Side chains at the interface of a Clp protease minibinder

The starting design was a 73-residue minibinder set against the proteolytic subunit of the ATP-dependent Clp protease. All structures and binding outcomes here were computed, with no affinity measurements behind them.

Target sequence: MATLICAQLLFLESENPEKDVFLYINSPGGVVTAGLSIYDTMQYIKPDVATLCMGQACSMGSLLLTAGKKGKRYALPNSRIMIHQPSGGFQGQATDIEIHAREIIELRKRLNNLYVGHTGQKLSVIESNMERDNFMGAEKALEFGLIDKVISDRSEVGKENKKSK

Starting binder: SNHDIDAYILLVMFAKDEDGVMRTYERVFPAPDKEDTDALLRERLDKLFDANPEPFFEEVVDIFEDVIAEVNN

The binder's first strand ran alongside a target strand, with backbone hydrogen bonds from binder L10, V12 and F14 to target F22, Y24 and N26. On one face of this shared sheet, the binder's two strands met the target helix carrying I5, Q8 and L12. On the other, the binder's helices covered target Y24 and M54. Each step below altered the running best, and every change names a binder residue.

1. V12K/D38F/A39T changed three sites. V12, in the first strand, lay against target I5 and L23; in the first helix, D38 hydrogen-bonded to target Y24 and A39 had no lasting contact. Predicted binding was weaker, and no reliable placement emerged. Burying a lysine among nonpolar side chains was a plausible cost, though that change was not tested alone.

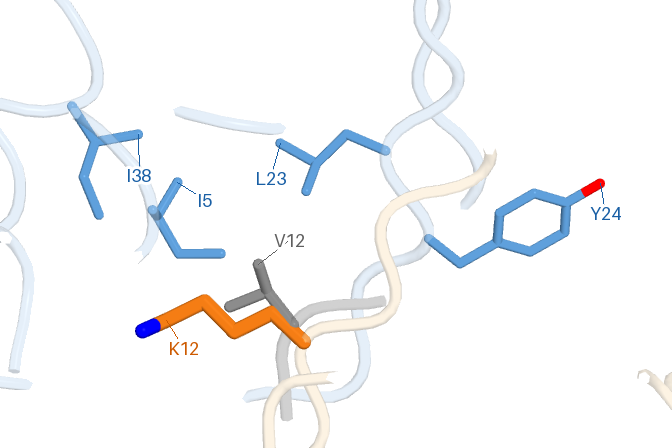
V12K near target I5, L23 and Y24, with the old side chain gray, the new one orange and target residues blue. Only one of the repeated predictions is pictured each time, with dashes for its possible hydrogen bonds; some don't hold up in repeat predictions, and the text doesn't count them.

2. F14Y/A39V added a hydroxyl to the first-strand ring that rested on target S27 and P28, and enlarged the noncontacting A39. Predicted binding was about the same. Y14 kept the backbone bond to target N26 and the contact with P28, while V39 found no steady partner, suggesting that neither addition had much to engage.

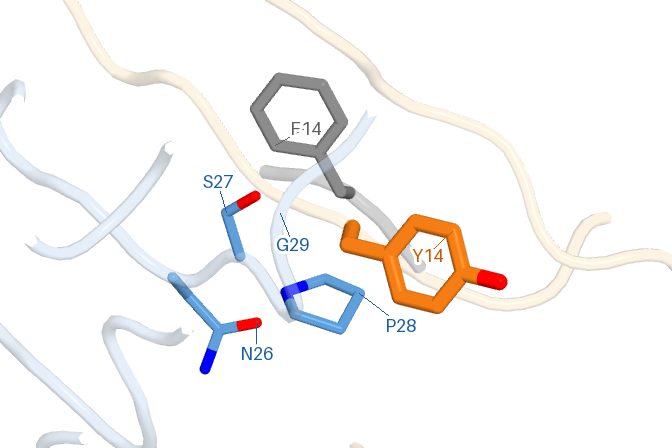
F14Y beside target N26, S27, P28 and G29.

3. F14Y was then made alone, on the same ring over target S27 and P28. It came out level with the running best in the prediction. Tyrosine again held target N26 and P28. Elsewhere, binder R42 reached target L52 and Y74, and binder D46 reached target L76, with no evident benefit.

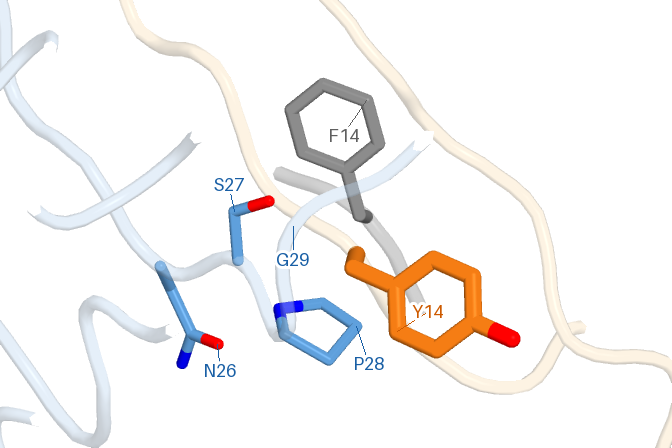
F14Y alone, with target residues N26 through G29.

4. F14P put proline at that site, where the binder's backbone had bonded to target N26. The change was predicted to diminish binding, and the binder's position became uncertain. Proline lacks an amide hydrogen and restricts the backbone, so it probably disturbed the end of the strand pairing.

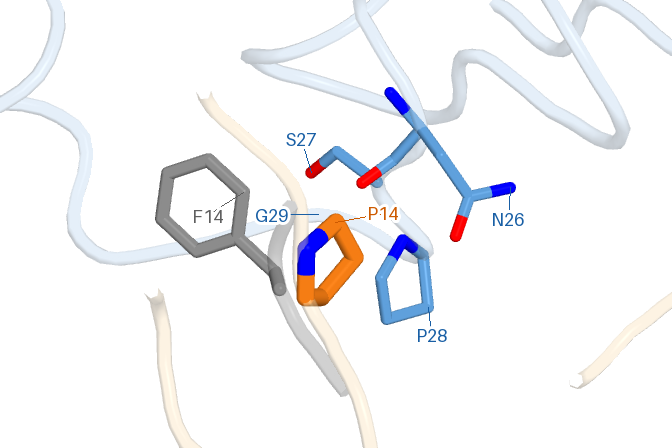
F14P laid onto the earlier design's pose, near target N26, S27 and P28.

5. M13L/F14S/D38V replaced a first-strand methionine touching target N26, the ring on target S27 and P28, and the aspartate bonded to target Y24. The variant was predicted to bind worse and gave no dependable complex. Serine may have left target P28 poorly covered, but the effects of the three changes could not be separated.

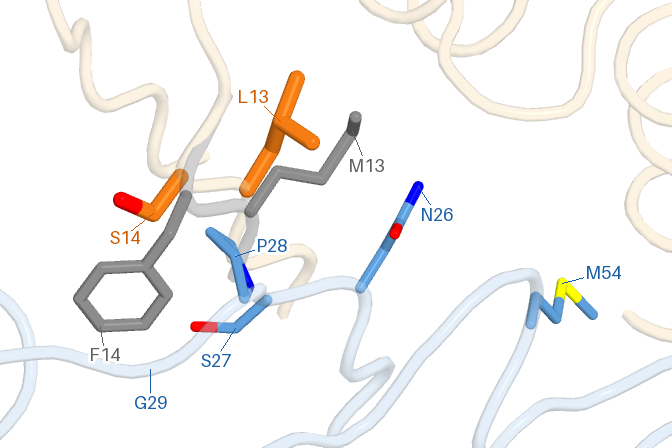
F14S and M13L among target N26, S27, P28 and M54.

6. F64Y added a hydroxyl to a second-helix ring that leaned on target Y24. It came out behind in the prediction, with no trustworthy contacts to inspect. A buried hydroxyl needs a hydrogen-bond partner to repay the loss of water, and this one may have lacked it.

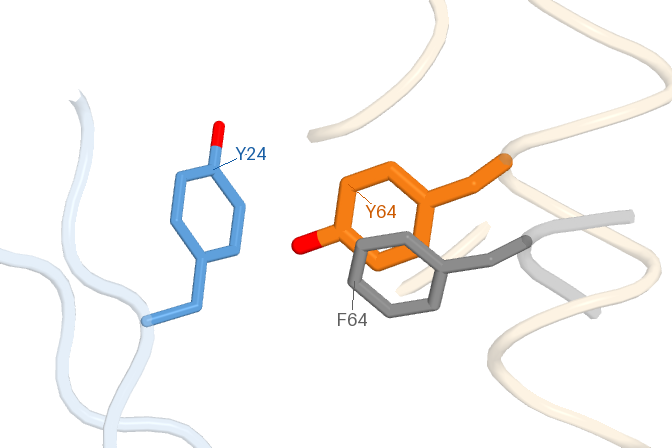
F64Y next to target Y24.

7. L45T altered a first-helix leucine that sat against target Y24 and M54. This was predicted to destabilize the complex, and the binding geometry was unresolved. Threonine is shorter, more polar and less suited to a helix, so both the nonpolar packing and the helix itself could have suffered.

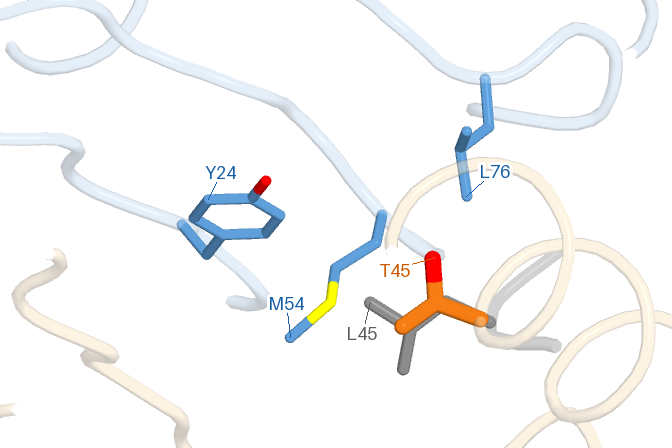
L45T with target Y24, M54 and L76.

8. L10S changed the middle of the first strand, where leucine nestled among target Q8, L9 and L23 and its backbone paired with target F22 and Y24. Predicted binding was weaker, with no settled arrangement. Serine can make the same backbone bonds, which suggested that the pairing needed support from side-chain burial.

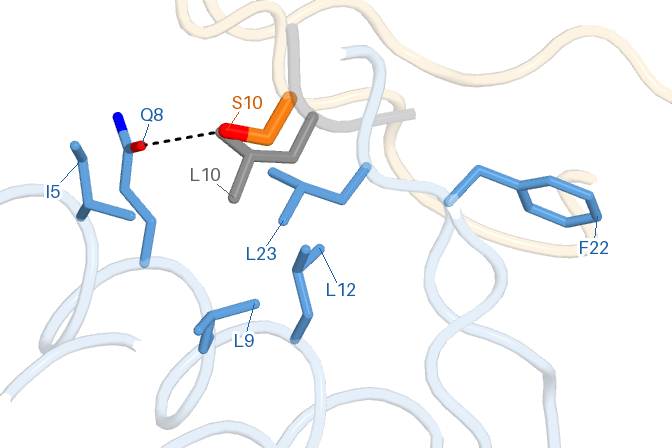
L10S surrounded by target Q8, L9, F22 and L23.

9. M22L/D50Q/F64Y involved a second-strand methionine on target P28, a first-helix aspartate grazing target N78, and the ring against target Y24. The design was predicted to bind worse and could not be placed reliably. F64Y had already been unfavorable alone and might have sufficed, so little could be concluded about its companions.

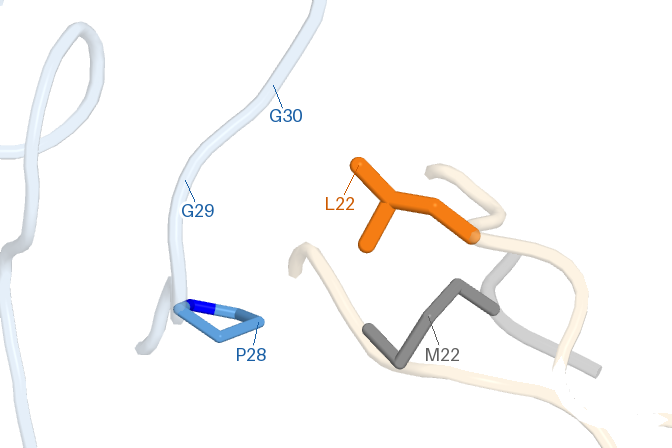
M22L near target P28, G29 and G30.

10. V12L/E43W/F49T changed the valine against target I5 and L23 and two first-helix residues: E43, which had no regular partner, and F49, which covered target N26, M54 and G55. It came out far behind in the prediction, without a credible bound structure. Leucine may have crowded the valine's niche while threonine gave up the ring's broad coverage; the tryptophan's share was unknown.

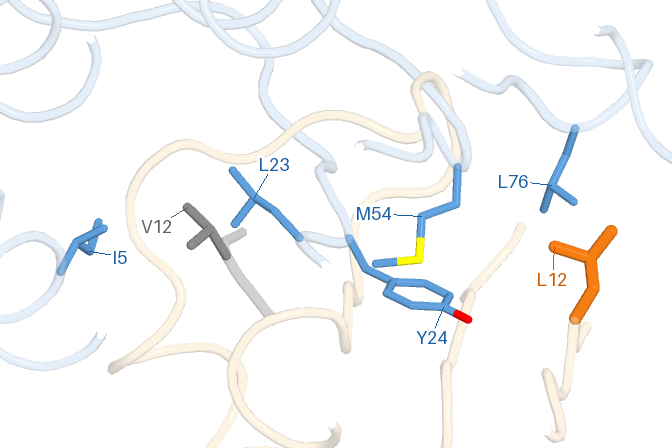
V12L laid onto the earlier design's pose, with target I5, L23 and Y24.

11. L41I/F49T combined a change to a first-helix leucine that brushed target Y24 with the same replacement of the ring over target N26, M54 and G55. The pair was predicted to diminish binding, and the interface was left undefined. The recurrence of F49T cast suspicion on losing the ring, although both new residues also branch near the backbone, which helices tend to disfavor.

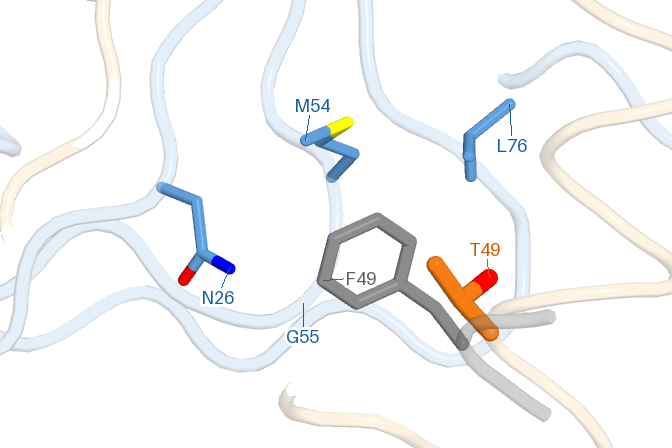
F49T facing target N26, M54, G55 and L76.

12. L10V/F14L trimmed two first-strand side chains, one touching target Q8, L9 and L23, the other target S27 and P28. Predicted binding was weaker, and no clear placement resulted. Valine may have fallen short of the target helix, in keeping with L10S, but a cost from F14L could not be excluded.

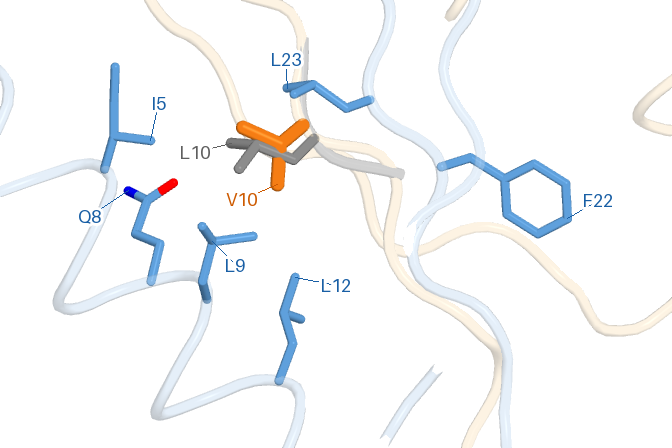
L10V among target Q8, L9, L12 and L23.

13. M22A/A39Q shortened the methionine on target P28 and lengthened an alanine with no stable target contact. Predicted binding was essentially unchanged. Neither new residue engaged the target consistently, so the methionine's contact appeared to be dispensable.

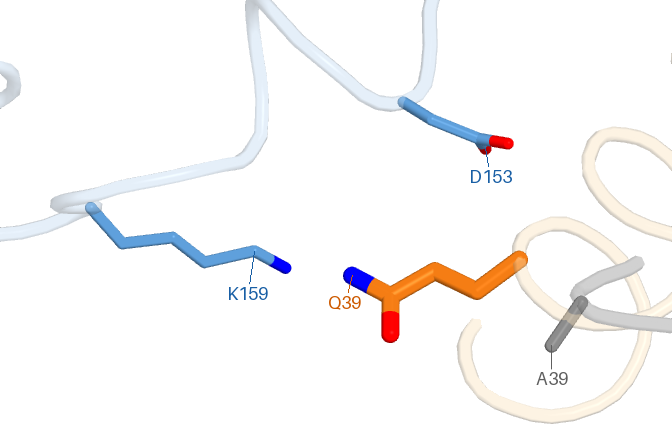
A39Q with target D153 and K159.

14. D38V/L45V/V60Y replaced the aspartate bonded to target Y24, the leucine on target Y24 and M54, and a second-helix valine just reaching target M54. Together they were predicted to destabilize the complex, leaving its geometry in doubt. Shortening binder L45 may have cost packing, as with L45T, and the bulky tyrosine may have added crowding.

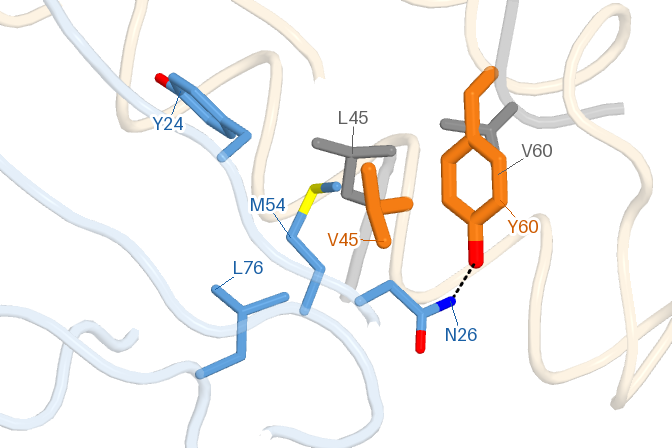
L45V and V60Y near target Y24, N26, M54 and L76.

15. L11W enlarged a first-strand leucine that contacted target M54. The variant was predicted to bind worse, and its contacts could not be assigned. Binder L45 and F49 also converged on that methionine, so there was probably little room for an indole ring.

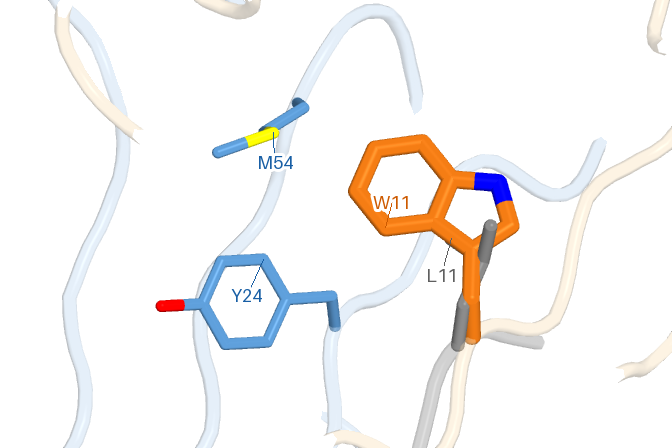
L11W beside target Y24 and M54.

16. L10W put tryptophan in place of the leucine among target Q8, L9 and L23. It came out behind in the prediction, with no convincing fit. Together with the serine and valine variants, this suggested a hollow of roughly leucine's size. The starting design was still the running best.

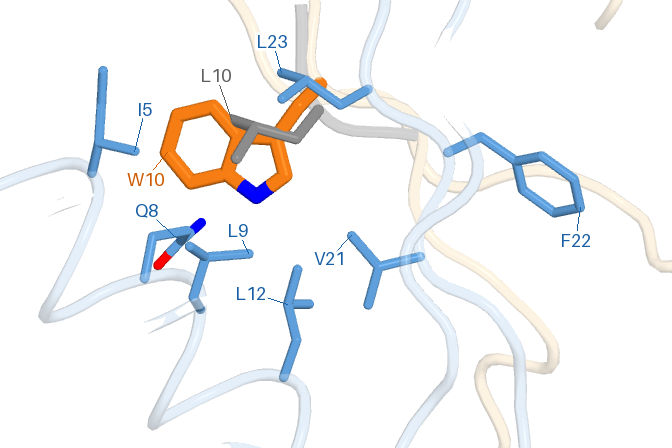
L10W with target Q8, L9, L12, V21 and L23.

17. F14I/R42A replaced the ring on target S27 and P28 and a first-helix arginine lying against target I151. The pair was predicted to boost binding greatly and became the running best. I14 preserved the ring's contacts and the backbone bond to target N26. A42 only skimmed target L76 and I151, and binder D46 now met target L76. Isoleucine favors strands, and removing a long charged side chain may have let the helix settle against a nonpolar surface. The contacts alone did not explain so large a gain, and neither change was isolated.

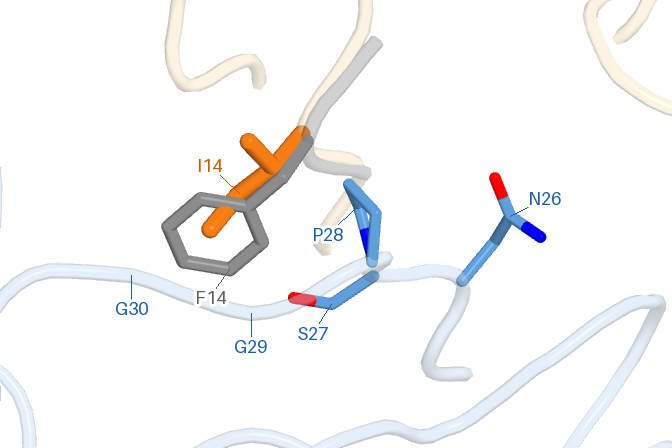
F14I alongside target N26, S27, P28 and G29.

18. D38M, made on the design carrying F14I/R42A, exchanged the aspartate that hydrogen-bonded to target Y24. Predicted binding was much stronger, and this became the running best. M38 gave up the hydrogen bond and spread across target F22, Y74 and I151. Binder K34 gained a salt bridge to target D20, and binder A42 settled onto target I151. A flexible nonpolar chain probably suited this largely aromatic patch better than a carboxylate, which is costly to strip of water. Phenylalanine and valine had appeared here only alongside other changes, so either their shapes or their companions could have accounted for those results.

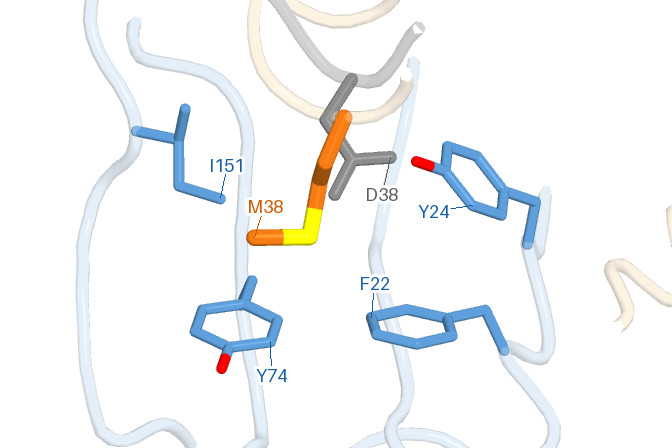
D38M among target F22, Y24, Y74 and I151.

19. E26T/D50V/F56S was added to F14I/D38M/R42A. In the binder's second strand, E26 had touched target L4 and I5 and hydrogen-bonded to target Q8. Binder D50 had grazed target N78, and binder F56, in a loop, had no persistent contact. The variant was predicted to bind better and became the running best. T26 retained target I5 and the bond to Q8, V50 rested on target N78, and S56 made no steady contact. Threonine's preference for strands or valine's added packing may have helped, but no single change could be credited.

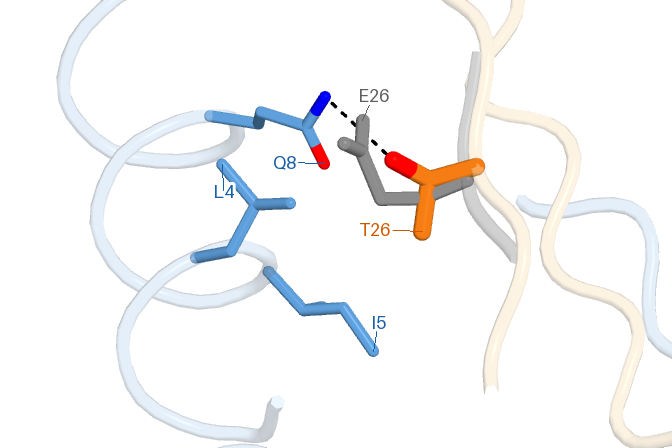
E26T next to target L4, I5 and Q8.

The best design overall carried F14I/E26T/D38M/R42A/D50V/F56S. It was predicted to bind far better than the start, with a confidently modelled interface.

Final binder: SNHDIDAYILLVMIAKDEDGVMRTYTRVFPAPDKEDTMALLAERLDKLFVANPEPSFEEVVDIFEDVIAEVNN

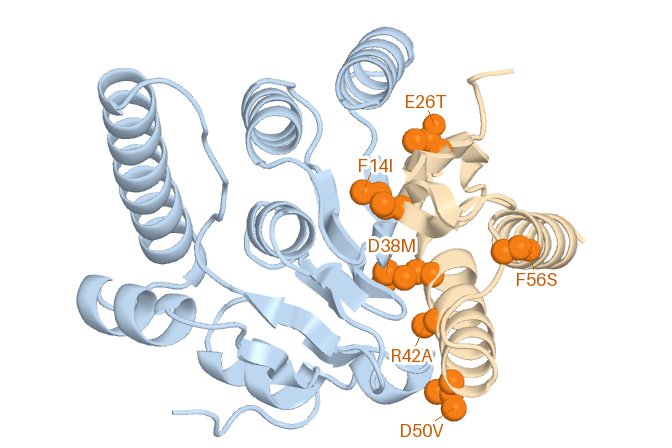
The final complex, with the target pale blue, the binder pale orange and side chains that differ from the start as orange spheres.

The predictions favored a binder strand paired with the target from D20 to N26, through the backbones of binder Y8, L10, V12 and I14. Its central side chains were nonpolar and moderate in size: leucine at 10 and 11, valine at 12, and isoleucine at 14, where phenylalanine and tyrosine were also accommodated. In the second strand, threonine at 26 was enough to keep the hydrogen bond to target Q8.

From the helices, the predictions favored nonpolar cover over target Y24 and M54, supplied by binder L45, F49 and F64, and methionine at binder 38 against target F22, Y74 and I151, the clearest gain from a single change. Alanine at binder 42 and valine at 50 were favored within their combinations. Polar contacts lined the rim, where binder K34, D36 and D46 met target D20, R154 and N78, respectively. The changes to avoid, as predicted one at a time, were proline at binder 14, serine at 10, tryptophan at 10 or 11, threonine at 45 and tyrosine at 64.